Designing a nanobody against an SCP2 domain-containing protein

The starting design is a 125-residue nanobody that sits across a helix and the following strand of an SCP2 domain-containing protein from Alphaproteobacteria. All structures and binding changes here are computational predictions, not laboratory observations.

Target: MTLQELADRITTNLQNKDVAEGLIDLHLTDMGHVHVDLTKKTAKAADAGLQGPNSYVEISSDNLKKIRDGQLHPAMALMTRKIKVRGDLELVGQVAKLMKS

Starting nanobody: QVQLVESGGGSVQAGGSLRLSCAASGQTFGNYVFGWFRQAPGKEREGVAALINPLGLEYYADSVKGRFTVSLDNAKNTVYLQMNSLKPEDTALYYCAADEFIRDPGDPRPEKVYWGQGTQVTVSA

Backbone model:
């Protein structure tokens, strides 16, 4: 899956959802960034991180796939440093919940 | 700096219960993931349970689901692991761990996982 395909899936999953407003910088360490704008309900691939995001998430594409597939639980990913989250954790949690199933 | 001290380990017969405690000092609980890990002789350390504070999201390994419960007492800065219906396979050295979330996305500070020294749990057949 390309970075833009991931961004497009996030954009699709945000439609018609009631989420908090904010900006998330999703950094796939092996691919680049996805700028998630929850206010506009869009996500876009980018080479550089956001300036002033509300939340920053750092994860490899492989570990993100494992979380999506249920092979790696987010709490264990955090404890084993396979994912890094800074800023508003509740904002990230809302997006993660919407990406489930 | 966060310091973690486990207690509550001991010996019990199969089917028994124990409650492990992990007292944290240095900061009040806020943005932490707390985890319980265990290591039996000759085996790799494995994650047993975890709790994402403040989200309240809980994780349990398949081998302990329905028997173990993780919880947090913010007033005491203490994380618990309630272990029920214990089996000989649960015999291990149990470790508490904590990982602090940094609230500012731009903060350059490195993240650090803090580990306790461990508490022994021994379950007799």
């Amino acid at each position: 899956m390309t970075l833009q395909e991931l961004a497009d899936r996030i954009t699709t999953n945000l439609q018609n959802k009631d989420v908090a407003e904010g900006l998330i910088d999703l950094h796939l360490t092996d691919m680049g960034h996805v700028h998630v704008d929850l206010t506009k309900k869009t996500a876009k691939a980018a080479d550089a991180g956001l300036q002033g995001p509300n939340s920053y998430v750092e994860i490899s594409s492989d570990n993100l796939k494992k979380i999506r597939d249920g092979q790696l639980h987010p709490a264990m990913a955090l404890m084993t440093r396979k994912i890094k989250v800074r800023g508003d954790l509740e904002l990230v949690g809302q997006v993660a919940k919407l990406m489930k199933s | 700096q966060v310091q973690l001290v486990e207690s509550g380990g001991g010996s019990v017969q199969a089917g028994g219960s124990l409650r492990l405690s992990c007292a944290a000092s240095g900061q009040t609980f806020g943005n932490y993931v707390f985890g319980w890990f265990r290591q039996a002789p000759g085996k790799e350390r494995e994650g047993v349970a975890a709790l994402i504070n403040p989200l309240g999201l809980e994780y349990y390994a398949d081998s302990v689901k329905g028997r173990f419960t993780v919880s947090l007492d913010n007033a005491k800065n203490t994380v618990y692991l309630q272990m029920n219906s214990l089996k000989p396979e649960d015999t291990a050295l149990y470790y508490c761990a904590a990982d602090e979330f940094i609230r500012d996305p731009g903060d350059p500070r490195p993240e650090k996982v803090y580990w306790g020294q461990g508490t022994q749990v021994t379950v007799s057949a």

Residues are numbered sequentially along each chain, not by an antibody scheme. The binder's V33, F37, I52 and Y59 cover the hydrophobic helix residues A75, M76, L78 and M79 of the target. Its CDR3 loop runs along the target's basic R81, K84 and R86, while its L55 and F101 reach target L89. This design is the first running best, and each variant is made from the running best and compared with it.

1. What does V113Q do near the end of CDR3? The modelled interface improves. Valine only grazes target M79 and R81, whereas the longer glutamine hydrogen-bonds to the backbone of M79. Giving that backbone a polar partner probably explains the gain, and Q113 is carried forward.

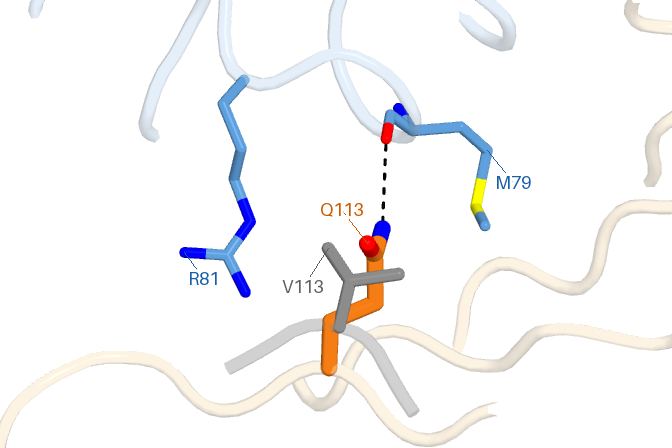
V113Q beside target M79 and R81, with the old side chain gray, the new one orange and target residues blue. Dashes in these pictures mark polar contacts in a single prediction; only those that persist from model to model count as bonds in the text.

2. How does E111L, also in CDR3, fare? The modelled interface deteriorates. Glutamate lies against target K84 and forms a salt bridge with R86. Leucine touches both and makes a backbone hydrogen bond to target R81, but a purely hydrophobic side chain seems ill suited to this charged patch.

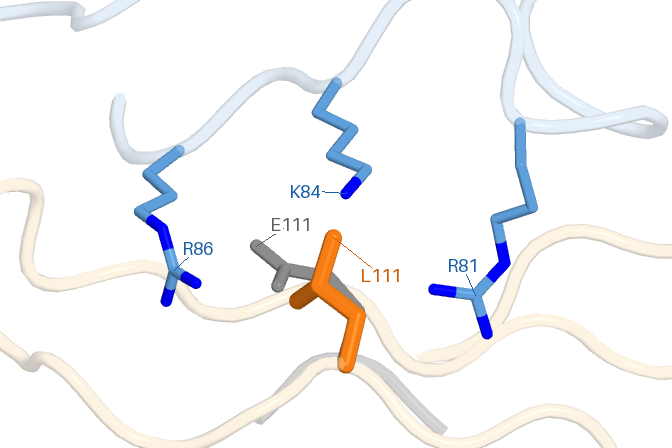
E111L with target R81, K84 and R86.

3. What follows from Y59I in CDR2? The modelled interface deteriorates sharply. Tyrosine rests on target H73 and M76; isoleucine keeps H73 but exchanges M76 for A75. Binder F37 also loses M76, so uncovering this methionine is a likely cause.

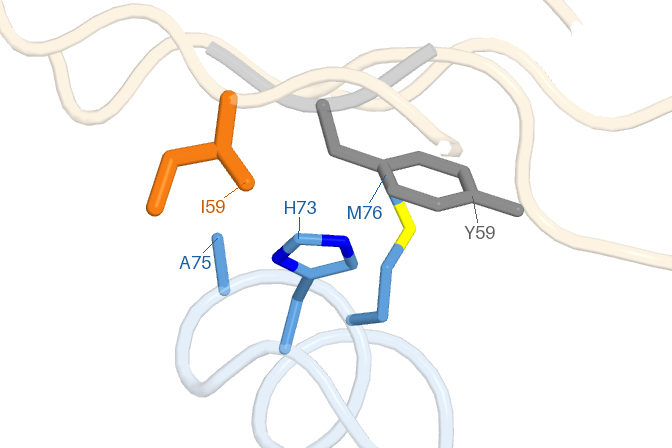
Y59I with target H73, A75 and M76.

4. And Y59M, a flexible side chain at the same position? Here too the modelled interface deteriorates, though less severely. Methionine touches target H73 and A75, and both it and binder F37 miss target M76. The two variants together suggest that the broad aromatic ring is what spans H73 and M76.

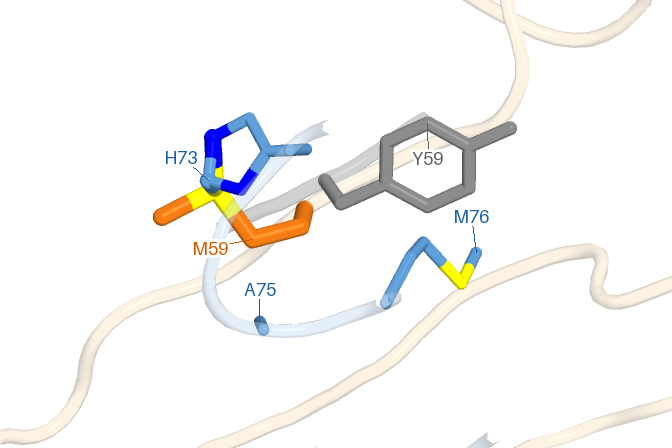
Y59M with target H73, A75 and M76.

5. What happens when A98F adds bulk at the base of CDR3? The modelled interface is essentially unchanged. Phenylalanine, like alanine, merely brushes target M79, so the extra volume apparently finds little to engage.

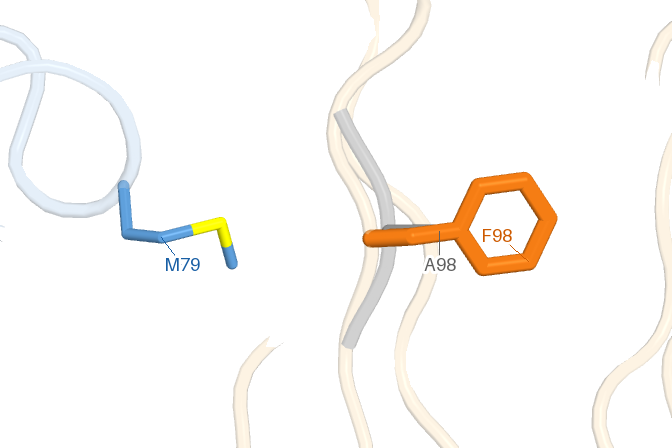
A98F beside target M79.

6. How do L55F in CDR2 and F101L and R109L in CDR3 work together? With all three, the modelled interface deteriorates. Position 55 keeps target L89 and E90, position 101 loses target L78, and position 109 trades its backbone hydrogen bond to target R86 for contact with K84. Binder E111 also loses its salt bridge. Disruption around R86 may matter, but no single substitution can be blamed.

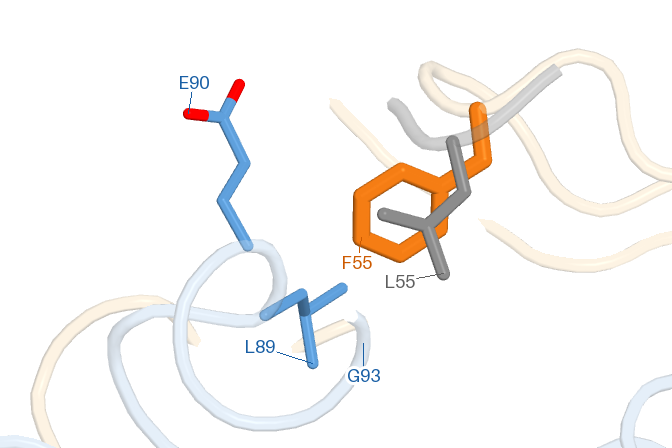
L55F with target L89, E90 and G93.

7. What about D104W, in the middle of CDR3? The modelled interface deteriorates. Aspartate hardly reaches target R86, while tryptophan spreads over target P53, Y56, R86 and G87. However, binder I102 loses its backbone hydrogen bond with G87, and binder P105 leaves target P53 and S55. The large ring appears to gain its contacts at its neighbours' expense.

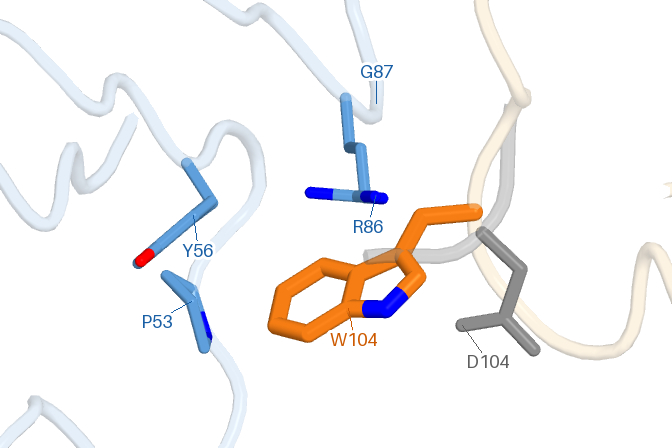
D104W with target P53, Y56, R86 and G87.

8. Does exchanging a ring for an amide, in F101N, make a difference? The modelled interface holds roughly steady. Asparagine keeps target L89 and gives up L78, which binder V33 now touches. The aromatic ring seems dispensable here.

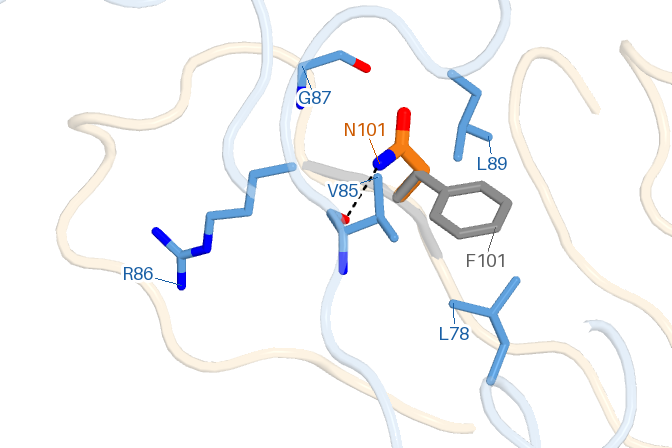
F101N with target L78, V85, R86, G87 and L89.

9. What is the effect of R109F? It makes the modelled interface deteriorate. Arginine hydrogen-bonds through its backbone to target R86; phenylalanine instead lies against target Y56, K84, V85 and R86. That bond also disappears in the variant containing R109L, hinting that these hydrophobic replacements seat the loop less favorably.

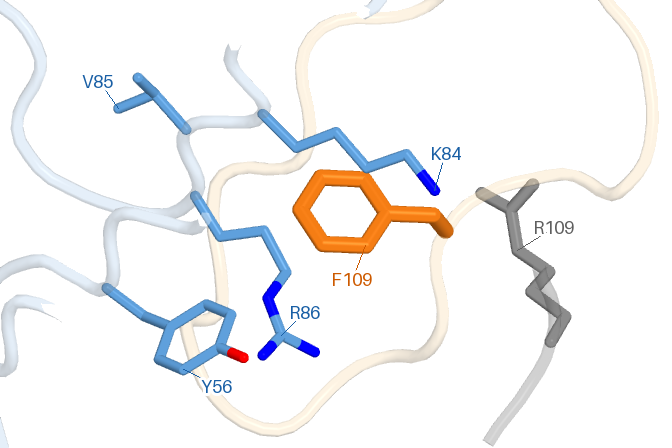
R109F with target Y56, K84, V85 and R86, the old binder laid onto the new pose.

10. Where do D99Q, F101Y and R109Y, all in CDR3, leave the design? The modelled interface stays about level. Position 99 exchanges a salt bridge with target R81 for contact with M79 and a hydrogen bond to the L78 backbone. Binder Y101 hydrogen-bonds to the backbone of target G87, and Y109 retains its backbone bond to target R86. The substitutions could be individually neutral or could offset one another.

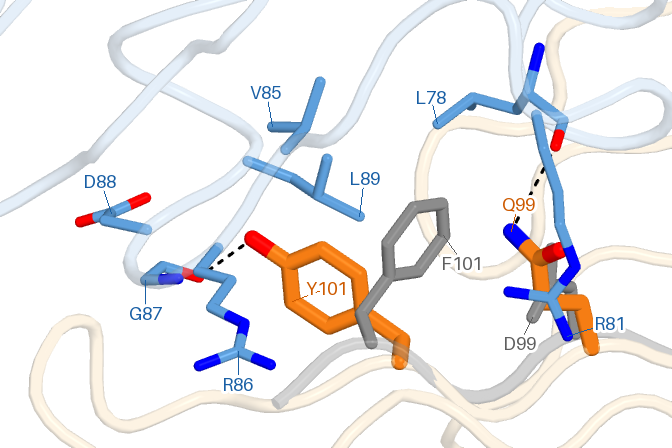
F101Y and D99Q with target L78, R81 and V85 through L89.

11. What comes of N31R, N53E and D99V, one in each CDR? The modelled interface improves. Binder positions 31 and 53 have no lasting target contact before or after. Valine 99 gives up the salt bridge with target R81 and nestles against M79 and R81, whose long side chain offers nonpolar surface too. That is a plausible source of the gain, though no variant isolates it. All three join Q113 in the running best.

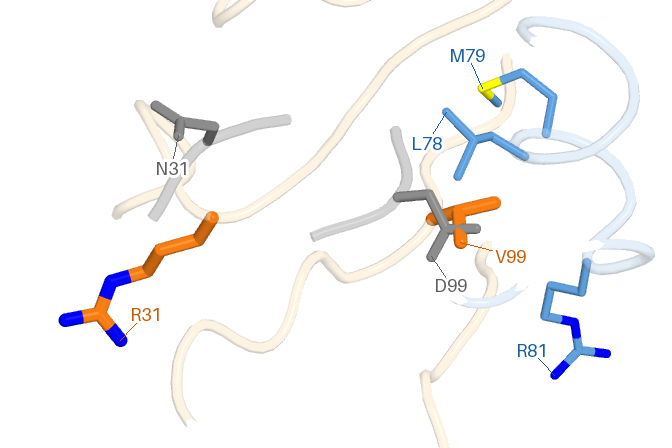
D99V and N31R, shown with target L78, M79 and R81.

12. How does CDR3 respond to V99I, R103S and Q113I? The modelled interface deteriorates. Position 99 keeps its partners, and position 103 still only skims target G87. Isoleucine 113 touches target M79 and R81 but cannot make glutamine's hydrogen bonds to them. Their loss is the likeliest cause, consistent with the earlier V113Q result.

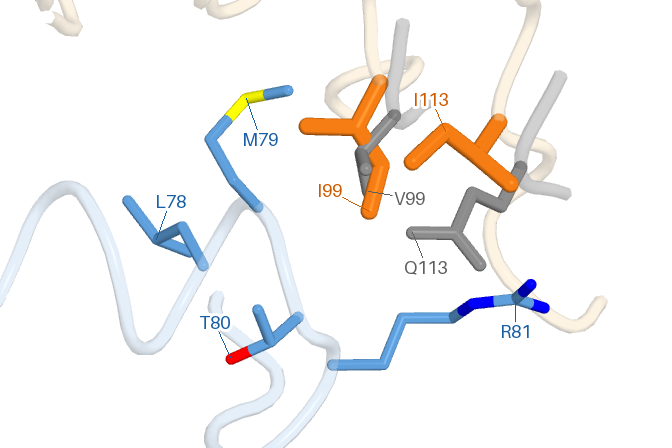
V99I and Q113I with target L78, M79, T80 and R81.

13. What if E111Q removes a charge while keeping the shape? There is little change in the modelled interface. Glutamine retains the contact with target K84 and the backbone hydrogen bond to R81. The salt bridge to target R86 goes, as does binder R109's backbone bond to it, so neither looks essential. Set beside E111L, this suggests that polarity matters more than charge here.

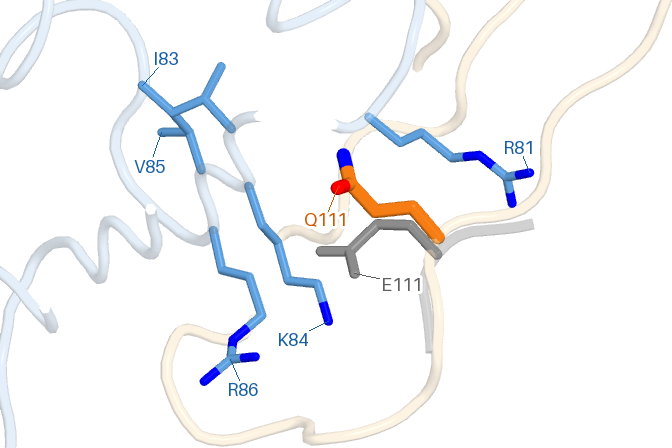
E111Q with target R81 and I83 through R86.

14. What does P105D do, placing an acid near the target's basic strand? The modelled interface deteriorates greatly. Proline fits against target P53, S55 and G87, whereas aspartate finds no stable partner. Binder D107 and R109 lose their backbone hydrogen bonds to target R86, and binder Q113 loses its bond to target R81. Proline's rigid ring probably shapes the loop as well as touching the target.

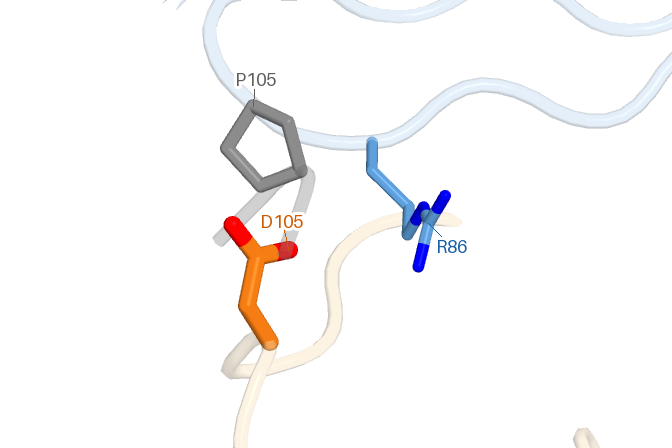
P105D with target R86, the old binder laid onto the new pose.

15. And G35V, at the end of CDR1? A large deterioration of the modelled interface follows. Glycine scarcely meets target M79; valine contacts A75, and the nanobody shifts. Binder V33 loses target M79 and binder I52 loses target A75, while other binder residues move onto M79. Having no side chain here may leave the helix room to settle.

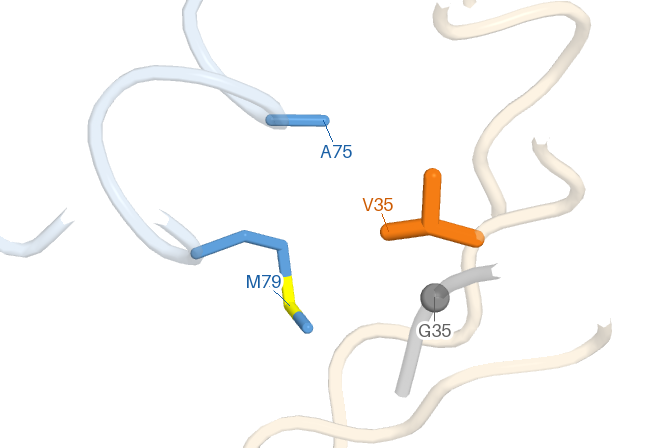
G35V with target A75 and M79.

16. What results from F29L in CDR1 together with F101L and R103S? The modelled interface remains much the same. Position 29 has no persistent target contact, and 103 stays marginal. Leucine 101 loses phenylalanine's contacts with target V85 and R86 and hardly reaches L89, again suggesting a tolerant position.

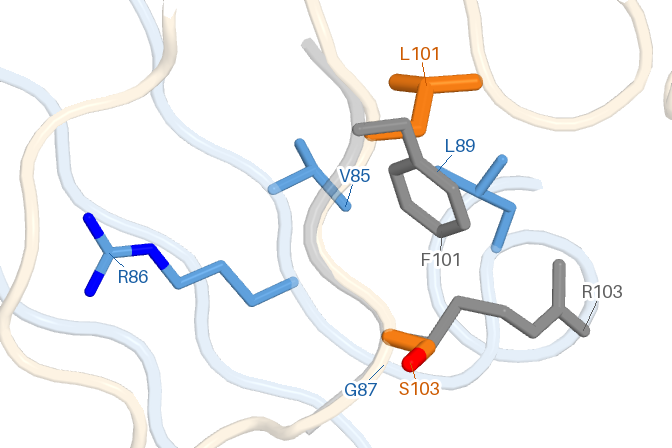
F101L and R103S with target V85, R86, G87 and L89.

17. How does F101Y behave alone? It leaves the modelled interface about where it was. Tyrosine keeps target L89 and trades packing against V85 and R86 for hydrogen bonds to the G87 and L89 backbones. The new bonds may only repay the lost packing and the cost of taking a hydroxyl out of water.

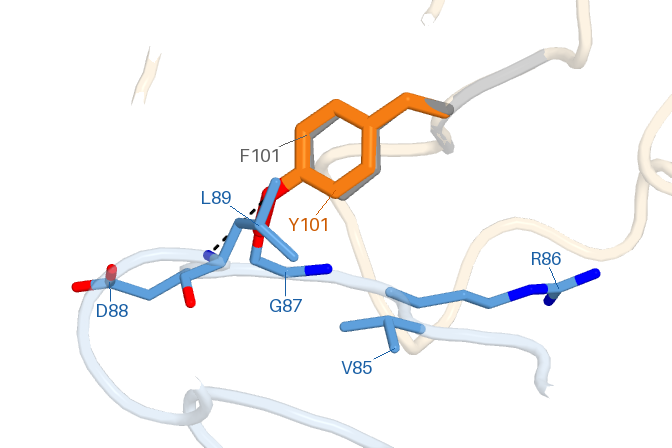
F101Y with target V85 through L89.

18. What happens when V33W puts a large ring in CDR1? The modelled interface improves. Valine touches target M79, while tryptophan reaches L78 and L89. Nearby, binder L55 moves from target E90 to V92 and binder L57 from target H73 to P74, although binder I102 loses its backbone bond with target G87. The broad indole probably helps by bridging the hydrophobic leucines, and W33 is kept.

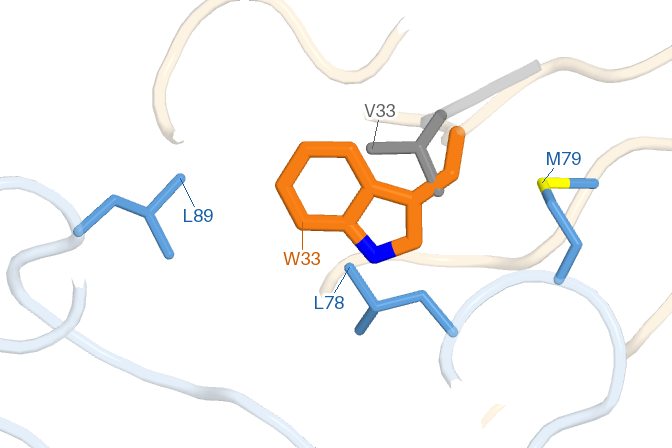
V33W with target L78, M79 and L89.

The best design overall carries N31R, V33W, N53E, D99V and V113Q. Its modelled interface is greatly improved over the start and is predicted with confidence.

Final nanobody: QVQLVESGGGSVQAGGSLRLSCAASGQTFGRYWFGWFRQAPGKEREGVAALIEPLGLEYYADSVKGRFTVSLDNAKNTVYLQMNSLKPEDTALYYCAAVEFIRDPGDPRPEKQYWGQGTQVTVSA

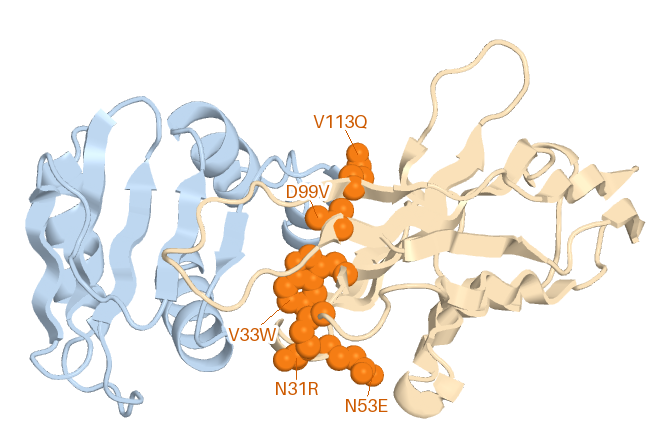
The final complex, with the target pale blue, the binder pale orange and side chains that differ from the start as orange spheres.

Against this target, the predictions favor hydrophobic cover over the helix and target L89. On the binder, that means tryptophan at 33, tyrosine at 59 working with F37 on target M76, and glycine at 35 to leave room. Valine at 99 fits this pattern, although its contribution is not separated from those of R31 and E53.

Along the target's basic stretch, the predictions favor a CDR3 that keeps its shape and its polar groups: proline at 105, glutamate or glutamine at 111, and glutamine at 113 to reach the backbone of target M79. Binder position 101 accepts varied side chains. The predictions argue against aliphatic replacements at 59, valine at 35, tryptophan at 104, aspartate at 105, and purely hydrophobic side chains at 109, 111 or 113, even when the new residue touches more of the target.